Student: The target is the HEPN domain-containing protein.
Target sequence: MTLDELEREGYIKRLPADKKKVEDALNIAKRDVKVAKSVLREDVDWAFPIAYNAMLQAIRALMFSKGYRPSGRNQHISVVRFAELFLRREDVIVLDRMRRKRHATIYDTAGTISIREAENAVERAEKLVHEIERMLKGD
The starting binder is a nanobody.
Starting sequence: QVQLQESGGGLVQPGGSLRLSCAASGSVSQLFMQGWYRQPPGKQREWVATIISDKAAVYADSVKGRFAISRDNAKNTVYLQMNDLKPEDTAVYYCNARDPFDASWGQGTQVTVSS

Predicted complex (target, then binder):
């Protein structure tokens, strides 16, 4: 889909350009990676959803930089649809899988995420945040 | 939507203490990650501390051992106890509340550490 189609379908809406919104979202993403790394040693069940949030915030920074915000009934899906246009397919697949699994750690029982899974989530989030930061520097 | 209000800022001498409060209202269901950021004069906003639910606290290196973050779930309020304050701690302090989807910011409270 194109950006116009995503807007027409209600996944995204126009947002006046605001460098502060871009900067704030990126800074949150970078700090969430740092927090996820620290928590990984203490509570892997929290490291996973924090890593996912880092990815979400980085992609929101990219959306803001292009003059859009997530919209619609499920804004997490809207972020995934937007990511399909600008990010590598393998990163989008990981993001969408994490989106579907995020509730297991917040609303379900402890111990649903393995240490390997949490470690991979944090590594993937860090790489994505770095990649998006590089894309934003070309603005 | 969540609204955040900081309080407890002020003027304090080096070595002194202050306790900041961040009261949350509105759609305050299960907020799982809350924290403090600060903006020193002429600088960008920087991270200070984060509390994850009531289980873990993580701090920036510059404040470890001097600052303590805590949460009162009954009052939906997060506290930042700031001890051994230094002139470089002078900043506007902002609280932040995050869930896996949304983030909200307060309006800020001024902390000034001066002789």
């Amino acid at each position: 889909m194109t950006l116009d189609e995503l807007e027409r379908e209600g996944y995204i809406k126009r947002l006046p350009a605001d460098k502060k919104k871009v900067e704030d979202a990126l800074n949150i993403a970078k700090r969430d990676v740092k927090v996820a790394k620290s928590v990984l040693r203490e509570d892997v069940d929290w490291a996973f959803p924090i890593a996912y949030n880092a990815m979400l915030q980085a992609i929101r920074a990219l959306m803001f930089s292009k003059g859009y915000r997530p919209s619609g009934r499920n804004q997490h899906i809207s972020v995934v649809r937007f990511a399909e246009l600008f990010l590598r397919r393998e990163d989008v697949i990981v993001l969408d899988r994490m989106r579907r699994k995020r509730h297991a750690t917040i609303y379900d029982t402890a111990g649903t995420i393995s240490i390997r899974e949490a470690e991979n989530a944090v590594e993937r989030a860090e790489k994505l945040v770095h990649e998006i930061e590089r894309m934003l520097k070309g603005d | 939507q969540v609204q955040l209000q900081e309080s407890g800022g002020g003027l304090v001498q080096p070595g002194g203490s202050l306790r900041l409060s961040c009261a949350a209202s509105g759609s305050v269901s299960q907020l799982f990650m809350q924290g403090w950021y600060r903006q020193p004069p002429g600088k960008q906003r920087e991270w200070v501390a984060t509390i994850i639910s009531d289980k873990a606290a993580v701090y920036a290196d510059s404040v470890k051992g001097r600052f303590a973050i805590s949460r009162d779930n009954a009052k939906n309020t997060v506290y930042l106890q700031m001890n051994d304050l230094k002139p470089e701690d002078t900043a506007v302090y902002y609280c932040n509340a995050r869930d896996p989807f949304d983030a909200s910011w307060g309006q800020g409270t001024q902390v000034t550490v001066s002789s």

Tutor: The structures and the effects on binding discussed here all come from computation, and no experiment has tested any of them.

Student: With residues counted sequentially along each chain, the first design puts alanine in place of Met33 in CDR1, tryptophan in place of Ile52 in CDR2 and tryptophan in place of Phe101 in CDR3. What happens?

Tutor: Predicted affinity decreases, so the starting nanobody remains the reference. There, Met33 packs against the target's Ile50, Ile52 against Trp46 and Ile50, and Phe101 against Leu56, Gln75 and His76. The new design has no reliable modelled pose, so its own contacts are unknown. One possible reason is size: alanine may fill too little space and the tryptophans too much. The three substitutions can't be judged separately.

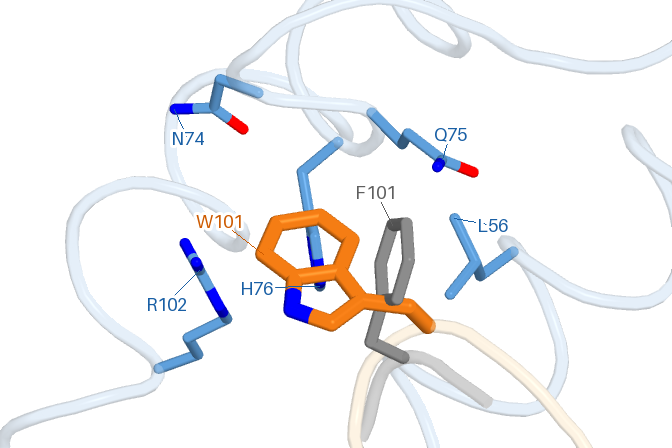
Tryptophan (orange) in place of the binder's Phe101 (gray), laid onto the earlier design's pose, with target residues Leu56, Asn74, Gln75, His76 and Arg102 in blue. These views use one predicted model apiece and draw its polar contacts as dashes; the text follows the consensus of the predictions, so the two can differ.

Student: Next come arginine in place of Met33, tyrosine in place of Pro100 and asparagine in place of Phe101, the last two being neighbours in CDR3.

Tutor: This design also drops in predicted affinity, and the reference stays. Met33 and Phe101 supply the nonpolar contacts already described, while Pro100 only grazes the target's Asn53, Leu56 and His76. Again there is no dependable model of the variant. Putting charged arginine and polar asparagine where nonpolar side chains were packed may be costly, though the share of each substitution is unknown.

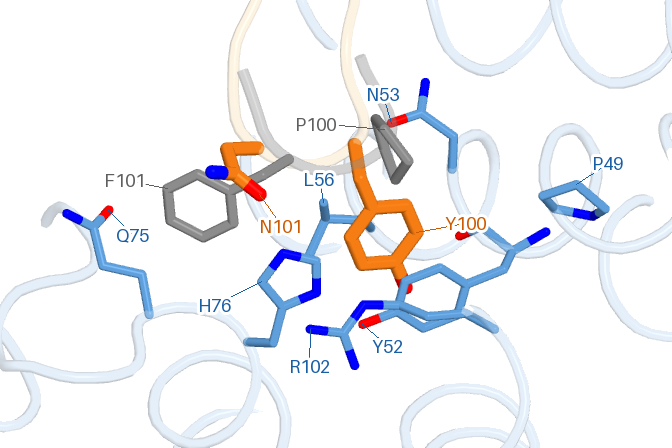
Tyrosine in place of Pro100 and asparagine in place of Phe101, laid onto the earlier design's pose, with target residues Pro49, Tyr52, Asn53, Leu56, Gln75, His76 and Arg102.

Student: What does methionine in place of Phe101 do by itself?

Tutor: There is almost no change in predicted affinity, so the reference is kept. Met101 still packs against the target's Leu56, Gln75 and His76, and it adds Val79. Elsewhere on the binder, Phe32 gains Pro49 and Ile50, and Lys55 gains Trp46. Methionine is also large and nonpolar, which may be why it can stand in for phenylalanine; the extra contacts bring no predicted benefit.

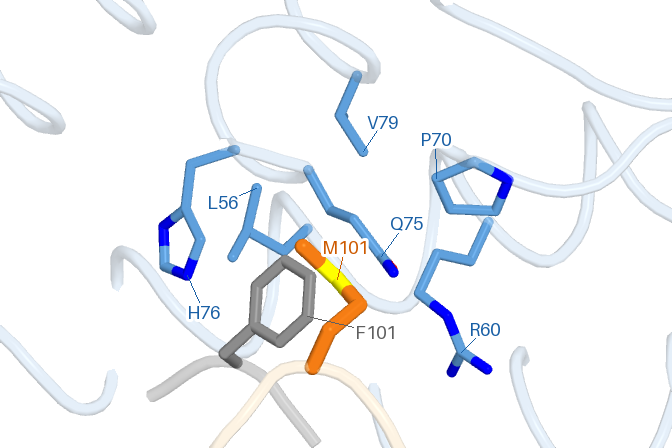
Methionine in place of Phe101, with target residues Leu56, Arg60, Pro70, Gln75, His76 and Val79.

Student: The next design changes CDR2 only: isoleucine in place of Thr50, isoleucine in place of Ser53 and glycine in place of Lys55.

Tutor: Predicted affinity decreases here, and the reference doesn't move. In it, all three residues sit at the margin of contact: Thr50 near the target's Val35, Ser53 near Trp46 and Lys55 near Asp43. The variant can't be placed with confidence. Losing lysine's positive charge near Asp43 may contribute, but the trio hides which substitution matters.

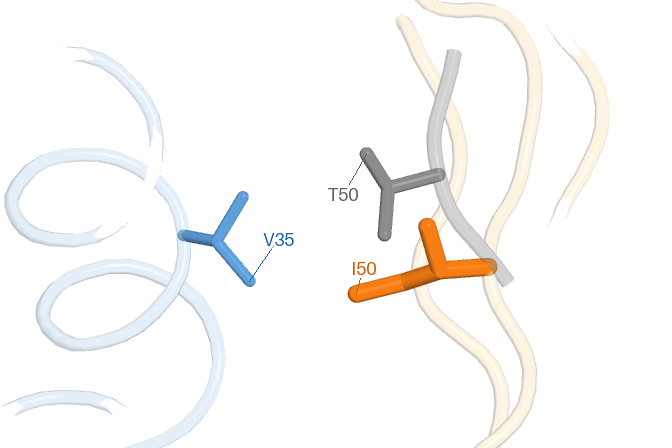
Isoleucine in place of Thr50, with target residue Val35.

Student: And isoleucine in place of Ala56, also in CDR2?

Tutor: Predicted affinity is essentially level, so this substitution isn't carried forward. Ala56 lies close to the target's Glu42 without real packing, whereas Ile56 packs against Val39, Asp43 and Trp46. Phe101 also gains a backbone hydrogen bond to Arg60, while Val58 loses its contact with Ser38. The larger side chain reaches more of the target, yet the contacts don't show why this brings no gain.

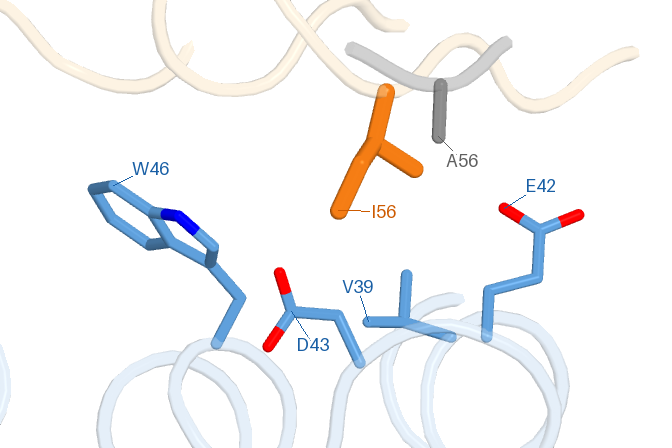
Isoleucine in place of Ala56, with target residues Val39, Glu42, Asp43 and Trp46.

Student: Now leucine in place of Met33, asparagine in place of Asp54 in CDR2, and glutamine in place of Arg98 in CDR3.

Tutor: Predicted affinity increases, and this design becomes the reference with all three substitutions. Leu33 keeps the packing on the target's Ile50. Residue 54 has no steady contact before or after. Arg98 forms a salt bridge with Asp32, which Gln98 replaces with a hydrogen bond to Arg31. Phe32 also gains Ile50, and Thr50 and Ile52 both gain Val35. Glutamine may suit this spot because it is polar without adding positive charge beside Arg31, but no single substitution can claim the improvement.

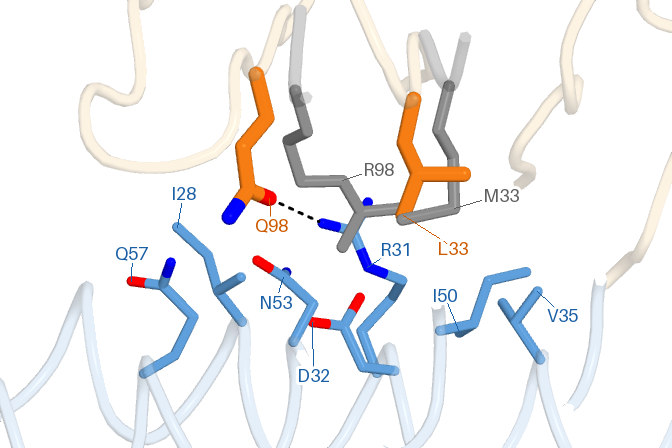
Glutamine in place of Arg98 and leucine in place of Met33, with target residues Ile28, Arg31, Asp32, Val35, Ile50, Asn53 and Gln57.

Student: From that reference, what follows from serine in place of Leu33?

Tutor: It lowers predicted affinity, so Leu33 stays. Leucine's packing on the target's Ile50 disappears, and Ser33 does little more than brush Arg31. Phe32, next to it, also loses Trp46. Serine is small and polar, so it probably can't replace the nonpolar contact. This is a single substitution, so the decrease belongs to it.

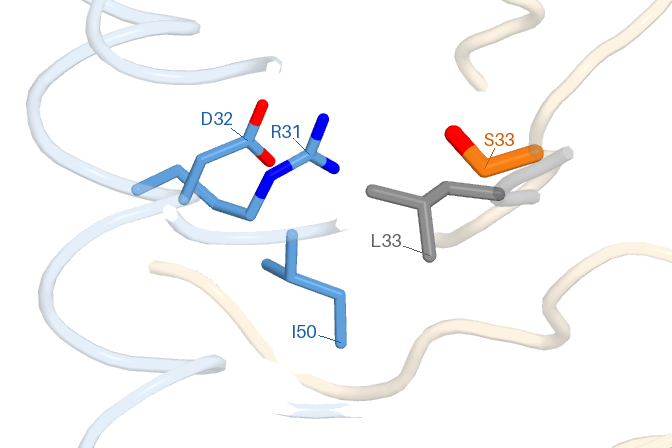
Serine in place of Leu33, with target residues Arg31, Asp32 and Ile50.

Student: Consider tyrosine in place of Phe32 in CDR1, arginine in place of Ser53 in CDR2 and lysine in place of Asn96, at the start of CDR3.

Tutor: Predicted affinity decreases sharply, and the reference holds. Its Phe32 packs against the target's Trp46, Ile50 and Asn53, Ser53 lies near Trp46, and Asn96 lies near Arg31. The model gives no trustworthy pose for the variant. Lysine close to Arg31 would put two positive charges near each other, a plausible penalty, but the group can't be untangled.

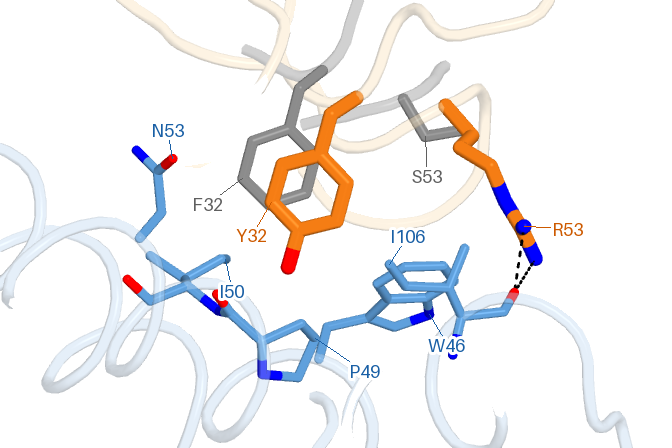
Tyrosine in place of Phe32 and arginine in place of Ser53, with target residues Trp46, Pro49, Ile50, Asn53 and Ile106.

Student: How about isoleucine in place of Val58, at the far end of CDR2?

Tutor: Predicted affinity hardly shifts, and valine is retained. Both side chains pack against the target's Val35 and Ser38. Isoleucine is only slightly larger and just as nonpolar, which probably explains the similar result.

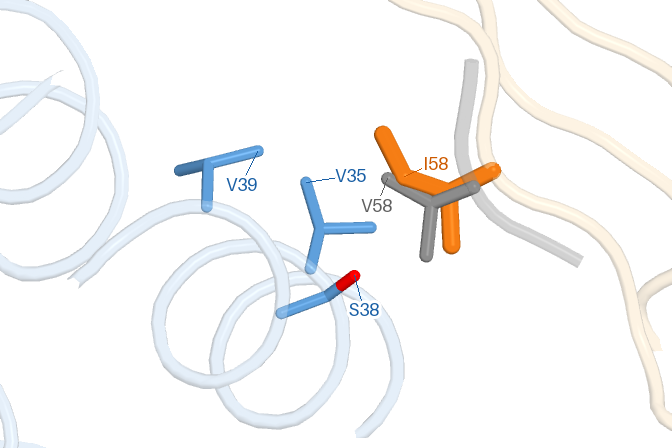
Isoleucine in place of Val58, with target residues Val35, Ser38 and Val39.

Student: And the reverse kind of swap, valine in place of Ile52 in CDR2?

Tutor: This one increases predicted affinity, and Val52 joins the reference. Ile52 packs against the target's Val35, Val39, Trp46 and Ile50; Val52 keeps only Trp46 and Ile50. Gln98 loses its hydrogen bond to Arg31, while Trp105 gains packing on Asp24. The smaller side chain may simply fit better, but a shorter contact list doesn't account for the gain.

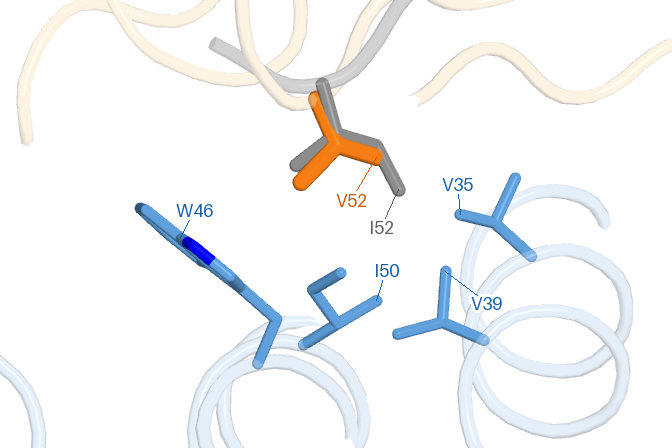
Valine in place of Ile52, with target residues Val35, Val39, Trp46 and Ile50.

Student: The next design combines tyrosine in place of Phe32, tryptophan in place of Val58 and methionine in place of Pro100.

Tutor: A large decrease in predicted affinity follows, leaving the reference as it was. There, Phe32 packs against the target's Asn53, Val58 against Val35 and Ser38, and Pro100 lies near His76. No pose of the variant can be relied on. Tryptophan is far bulkier than valine and may not fit beside Val35 and Ser38, though the other two substitutions could be responsible instead.

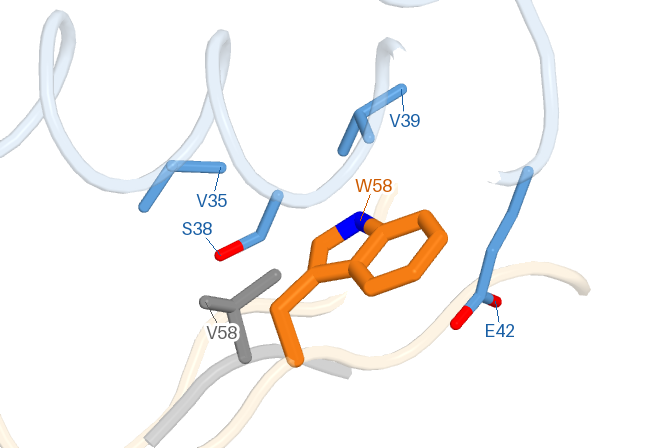
Tryptophan in place of Val58, with target residues Val35, Ser38, Val39 and Glu42.

Student: What about methionine in place of Leu33, leucine in place of Phe101 and glycine in place of Ala103, the last two in CDR3?

Tutor: Predicted affinity remains about where it was, so none of the three is adopted. Met33 keeps the target's Ile50 but loses Arg31. Leu101 keeps Leu56, Arg60, Gln75 and His76, while giving up Phe101's packing on Pro70 and Val79 and its backbone hydrogen bond to Gln57. Ala103's faint touch on Ile28 vanishes with glycine. The main replacements are still nonpolar, which may limit the damage.

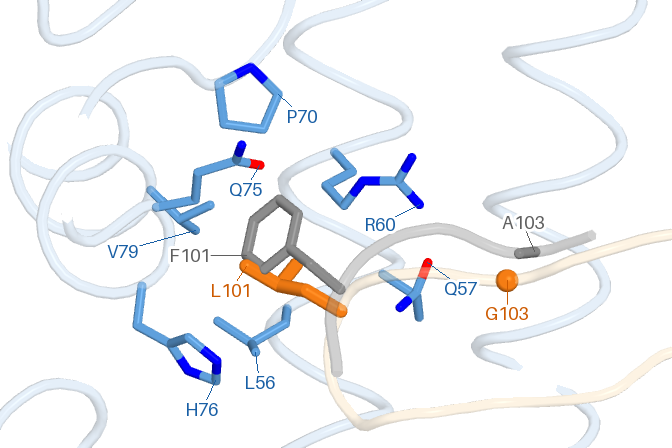
Leucine in place of Phe101 and glycine in place of Ala103, with target residues Leu56, Gln57, Arg60, Pro70, Gln75, His76 and Val79.

Student: Try proline in place of Leu33, serine in place of Asn96 and histidine in place of Phe101.

Tutor: Predicted affinity falls by a wide margin, and the reference is untouched. The whole modelled pose shifts. Pro33 still packs against the target's Trp46 and Ile50, but Ser96 has no steady contact, and His101 merely skims Arg60 after losing Phe101's broad packing. Phe32 loses Asn53 and Trp105 loses Asp24. Histidine is more polar than phenylalanine, which may weaken its hold, but the three effects remain mixed.

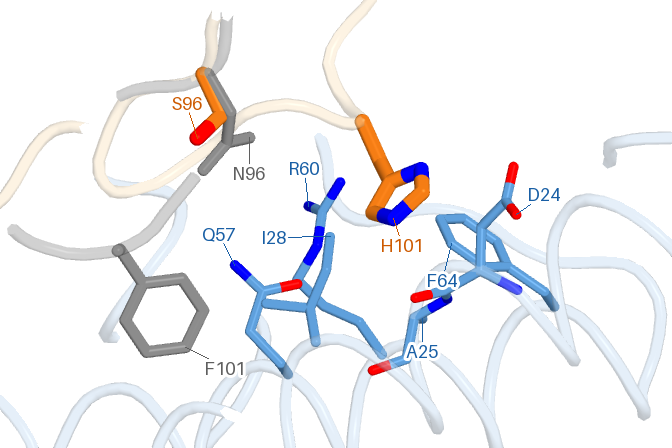
Histidine in place of Phe101 and serine in place of Asn96, with the old binder laid onto the new pose and target residues Asp24, Ala25, Ile28, Gln57, Arg60 and Phe64.

Student: Does glutamate in place of Asp102, in CDR3, matter?

Tutor: Not noticeably: predicted affinity stays nearly constant, and aspartate remains. Asp102 forms a salt bridge with the target's Arg60, whereas Glu102 only comes near Arg60 and Gln75. The negative charge is preserved but the salt bridge isn't, which suggests that this bridge contributes little to the prediction.

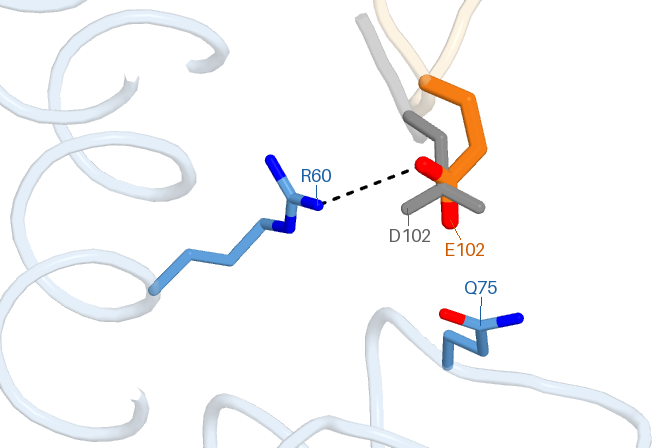
Glutamate in place of Asp102, with target residues Arg60 and Gln75.

Student: Then proline in place of Phe101, beside the existing Pro100?

Tutor: Predicted affinity increases greatly, and Pro101 enters the reference. It keeps packing on the target's Gln75 and His76 but gives up Leu56, Arg60, Pro70 and Val79. Its backbone hydrogen-bonds to Gln57 and Arg60, Pro100's backbone bonds to His76, and Gln98 bonds to Asn53. Asp102 loses its salt bridge with Arg60. The added hydrogen bonds may outweigh the lost packing, though the contacts alone don't explain so large a gain.

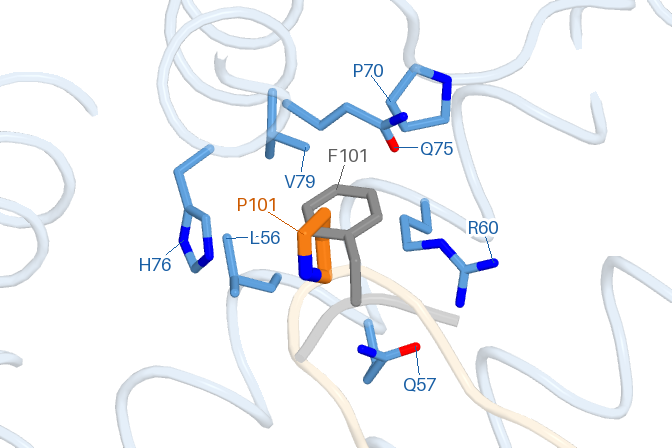
Proline in place of Phe101, with target residues Leu56, Gln57, Arg60, Pro70, Gln75, His76 and Val79.

Student: With that as the reference, what does tyrosine in place of Leu33 do?

Tutor: Predicted affinity is practically unchanged, so Leu33 is kept. Tyr33 packs against the target's Asp32, Trp46 and Ile50 and hydrogen-bonds to Asp32 and Asn53. Tyr37 gains packing on Arg31, Ser53 a hydrogen bond to Asp43, and Asn96 one to Arg31. Against that, Phe32 loses Asn53, and Arg45 loses its backbone hydrogen bond to Asn27. Tyrosine's aromatic ring and polar hydroxyl allow both kinds of contact, but gains and losses may roughly cancel.

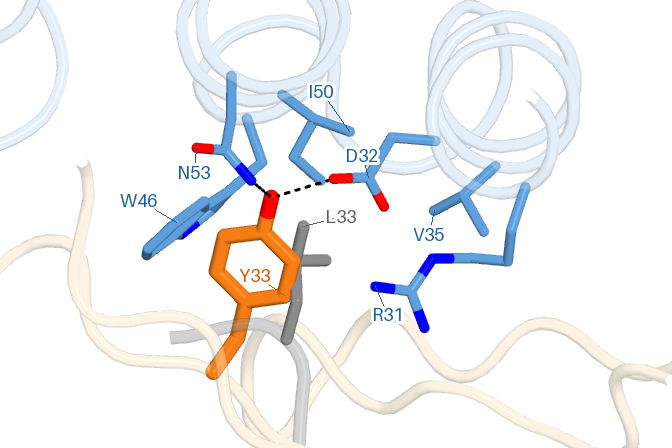
Tyrosine in place of Leu33, with target residues Arg31, Asp32, Val35, Trp46, Ile50 and Asn53.

Student: And glycine in place of Pro100?

Tutor: Predicted affinity decreases, so the proline stays. Pro100's backbone hydrogen bond to the target's His76 is lost, and Gly100 just reaches the edges of Asn53 and His76. Trp47, in the framework, also loses Val35. Glycine has no side chain to pack, and its flexibility may make the loop harder to hold in place.

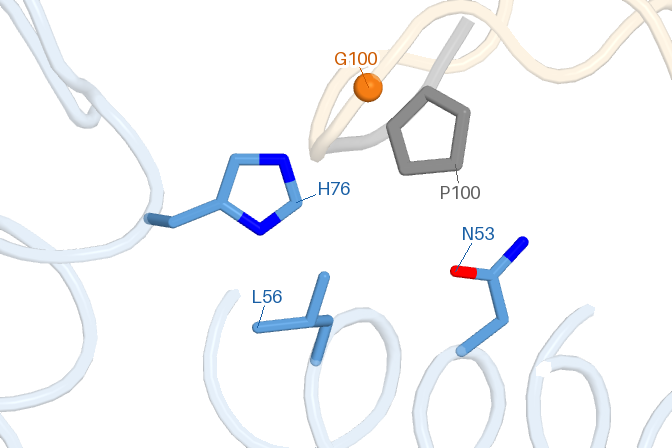
Glycine in place of Pro100, with target residues Asn53, Leu56 and His76.

Student: What about histidine in place of Gln98?

Tutor: Predicted affinity decreases strongly, and Gln98 is retained. That is surprising from the contacts: Gln98 hydrogen-bonds to the target's Asn53, while His98 bonds to and packs against both Asn53 and Gln57. Tyr37 gains Arg31, and Phe32 loses Asn53. That one loss hardly seems enough, so the contacts leave the decrease unexplained.

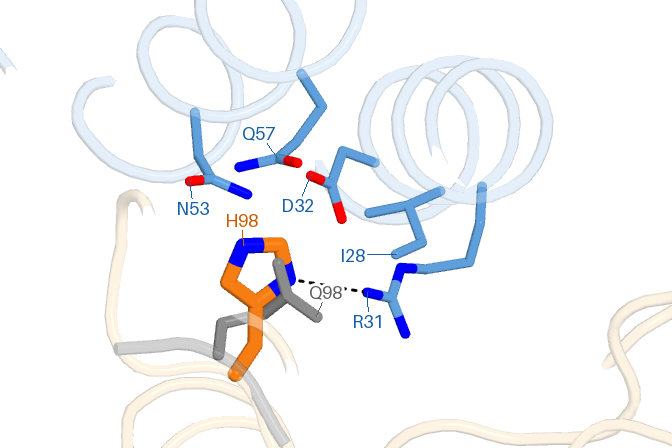
Histidine in place of Gln98, with target residues Ile28, Arg31, Asp32, Asn53 and Gln57.

Student: Which design is best overall, and how does it differ from the start?

Tutor: It is the reference that contains Pro101. Its predicted affinity is far higher than the starting nanobody's, and it carries Leu33, Val52, Asn54, Gln98 and Pro101.
Final sequence: QVQLQESGGGLVQPGGSLRLSCAASGSVSQLFLQGWYRQPPGKQREWVATIVSNKAAVYADSVKGRFAISRDNAKNTVYLQMNDLKPEDTAVYYCNAQDPPDASWGQGTQVTVSS

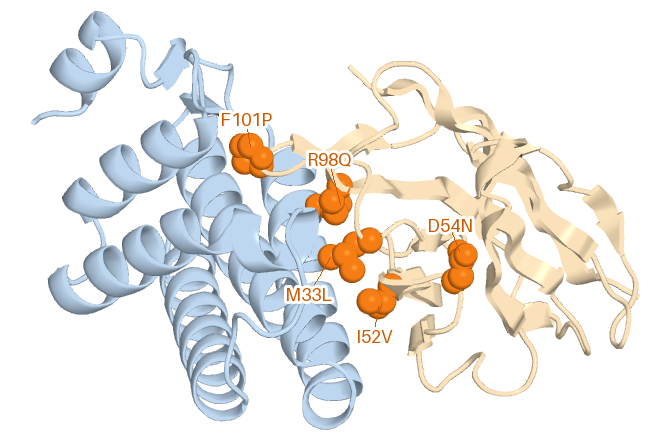
The whole final complex, with the target in pale blue, the binder in pale orange, and the side chains that differ from the start as orange spheres.

Student: So what does this target want from a binder?

Tutor: The predictions favor a nonpolar centre against the target's Trp46 and Ile50, built from Phe32, Leu33 and Val52. At 33, leucine or tyrosine serves, while serine is too small and polar. At 52, valine beats isoleucine. Phe32 looks worth keeping, but tyrosine there was only ever tried alongside other substitutions. Val58 suits the patch at Val35 and Ser38; isoleucine works equally well, and tryptophan is a doubtful choice.

In CDR3, the predictions favor Pro100 and Pro101, whose backbones hydrogen-bond to His76, Gln57 and Arg60. Glycine at 100 is best avoided. At 101, methionine matches phenylalanine, but proline is much better, so more side-chain packing isn't automatically an advantage. Position 98 favors glutamine over histidine, even though histidine makes more contacts.

Around the edge, Arg45 forms a salt bridge with Asp24, Tyr37 and Thr50 hydrogen-bond to Arg31, and Gln30 bonds to Tyr107. Trp47 and Trp105 add packing on the helices. Of these, only Thr50 was varied, and only within a group, so their importance is inferred from contacts. Extra positive charge near Arg31 seems unwise, though that too rests on combined substitutions.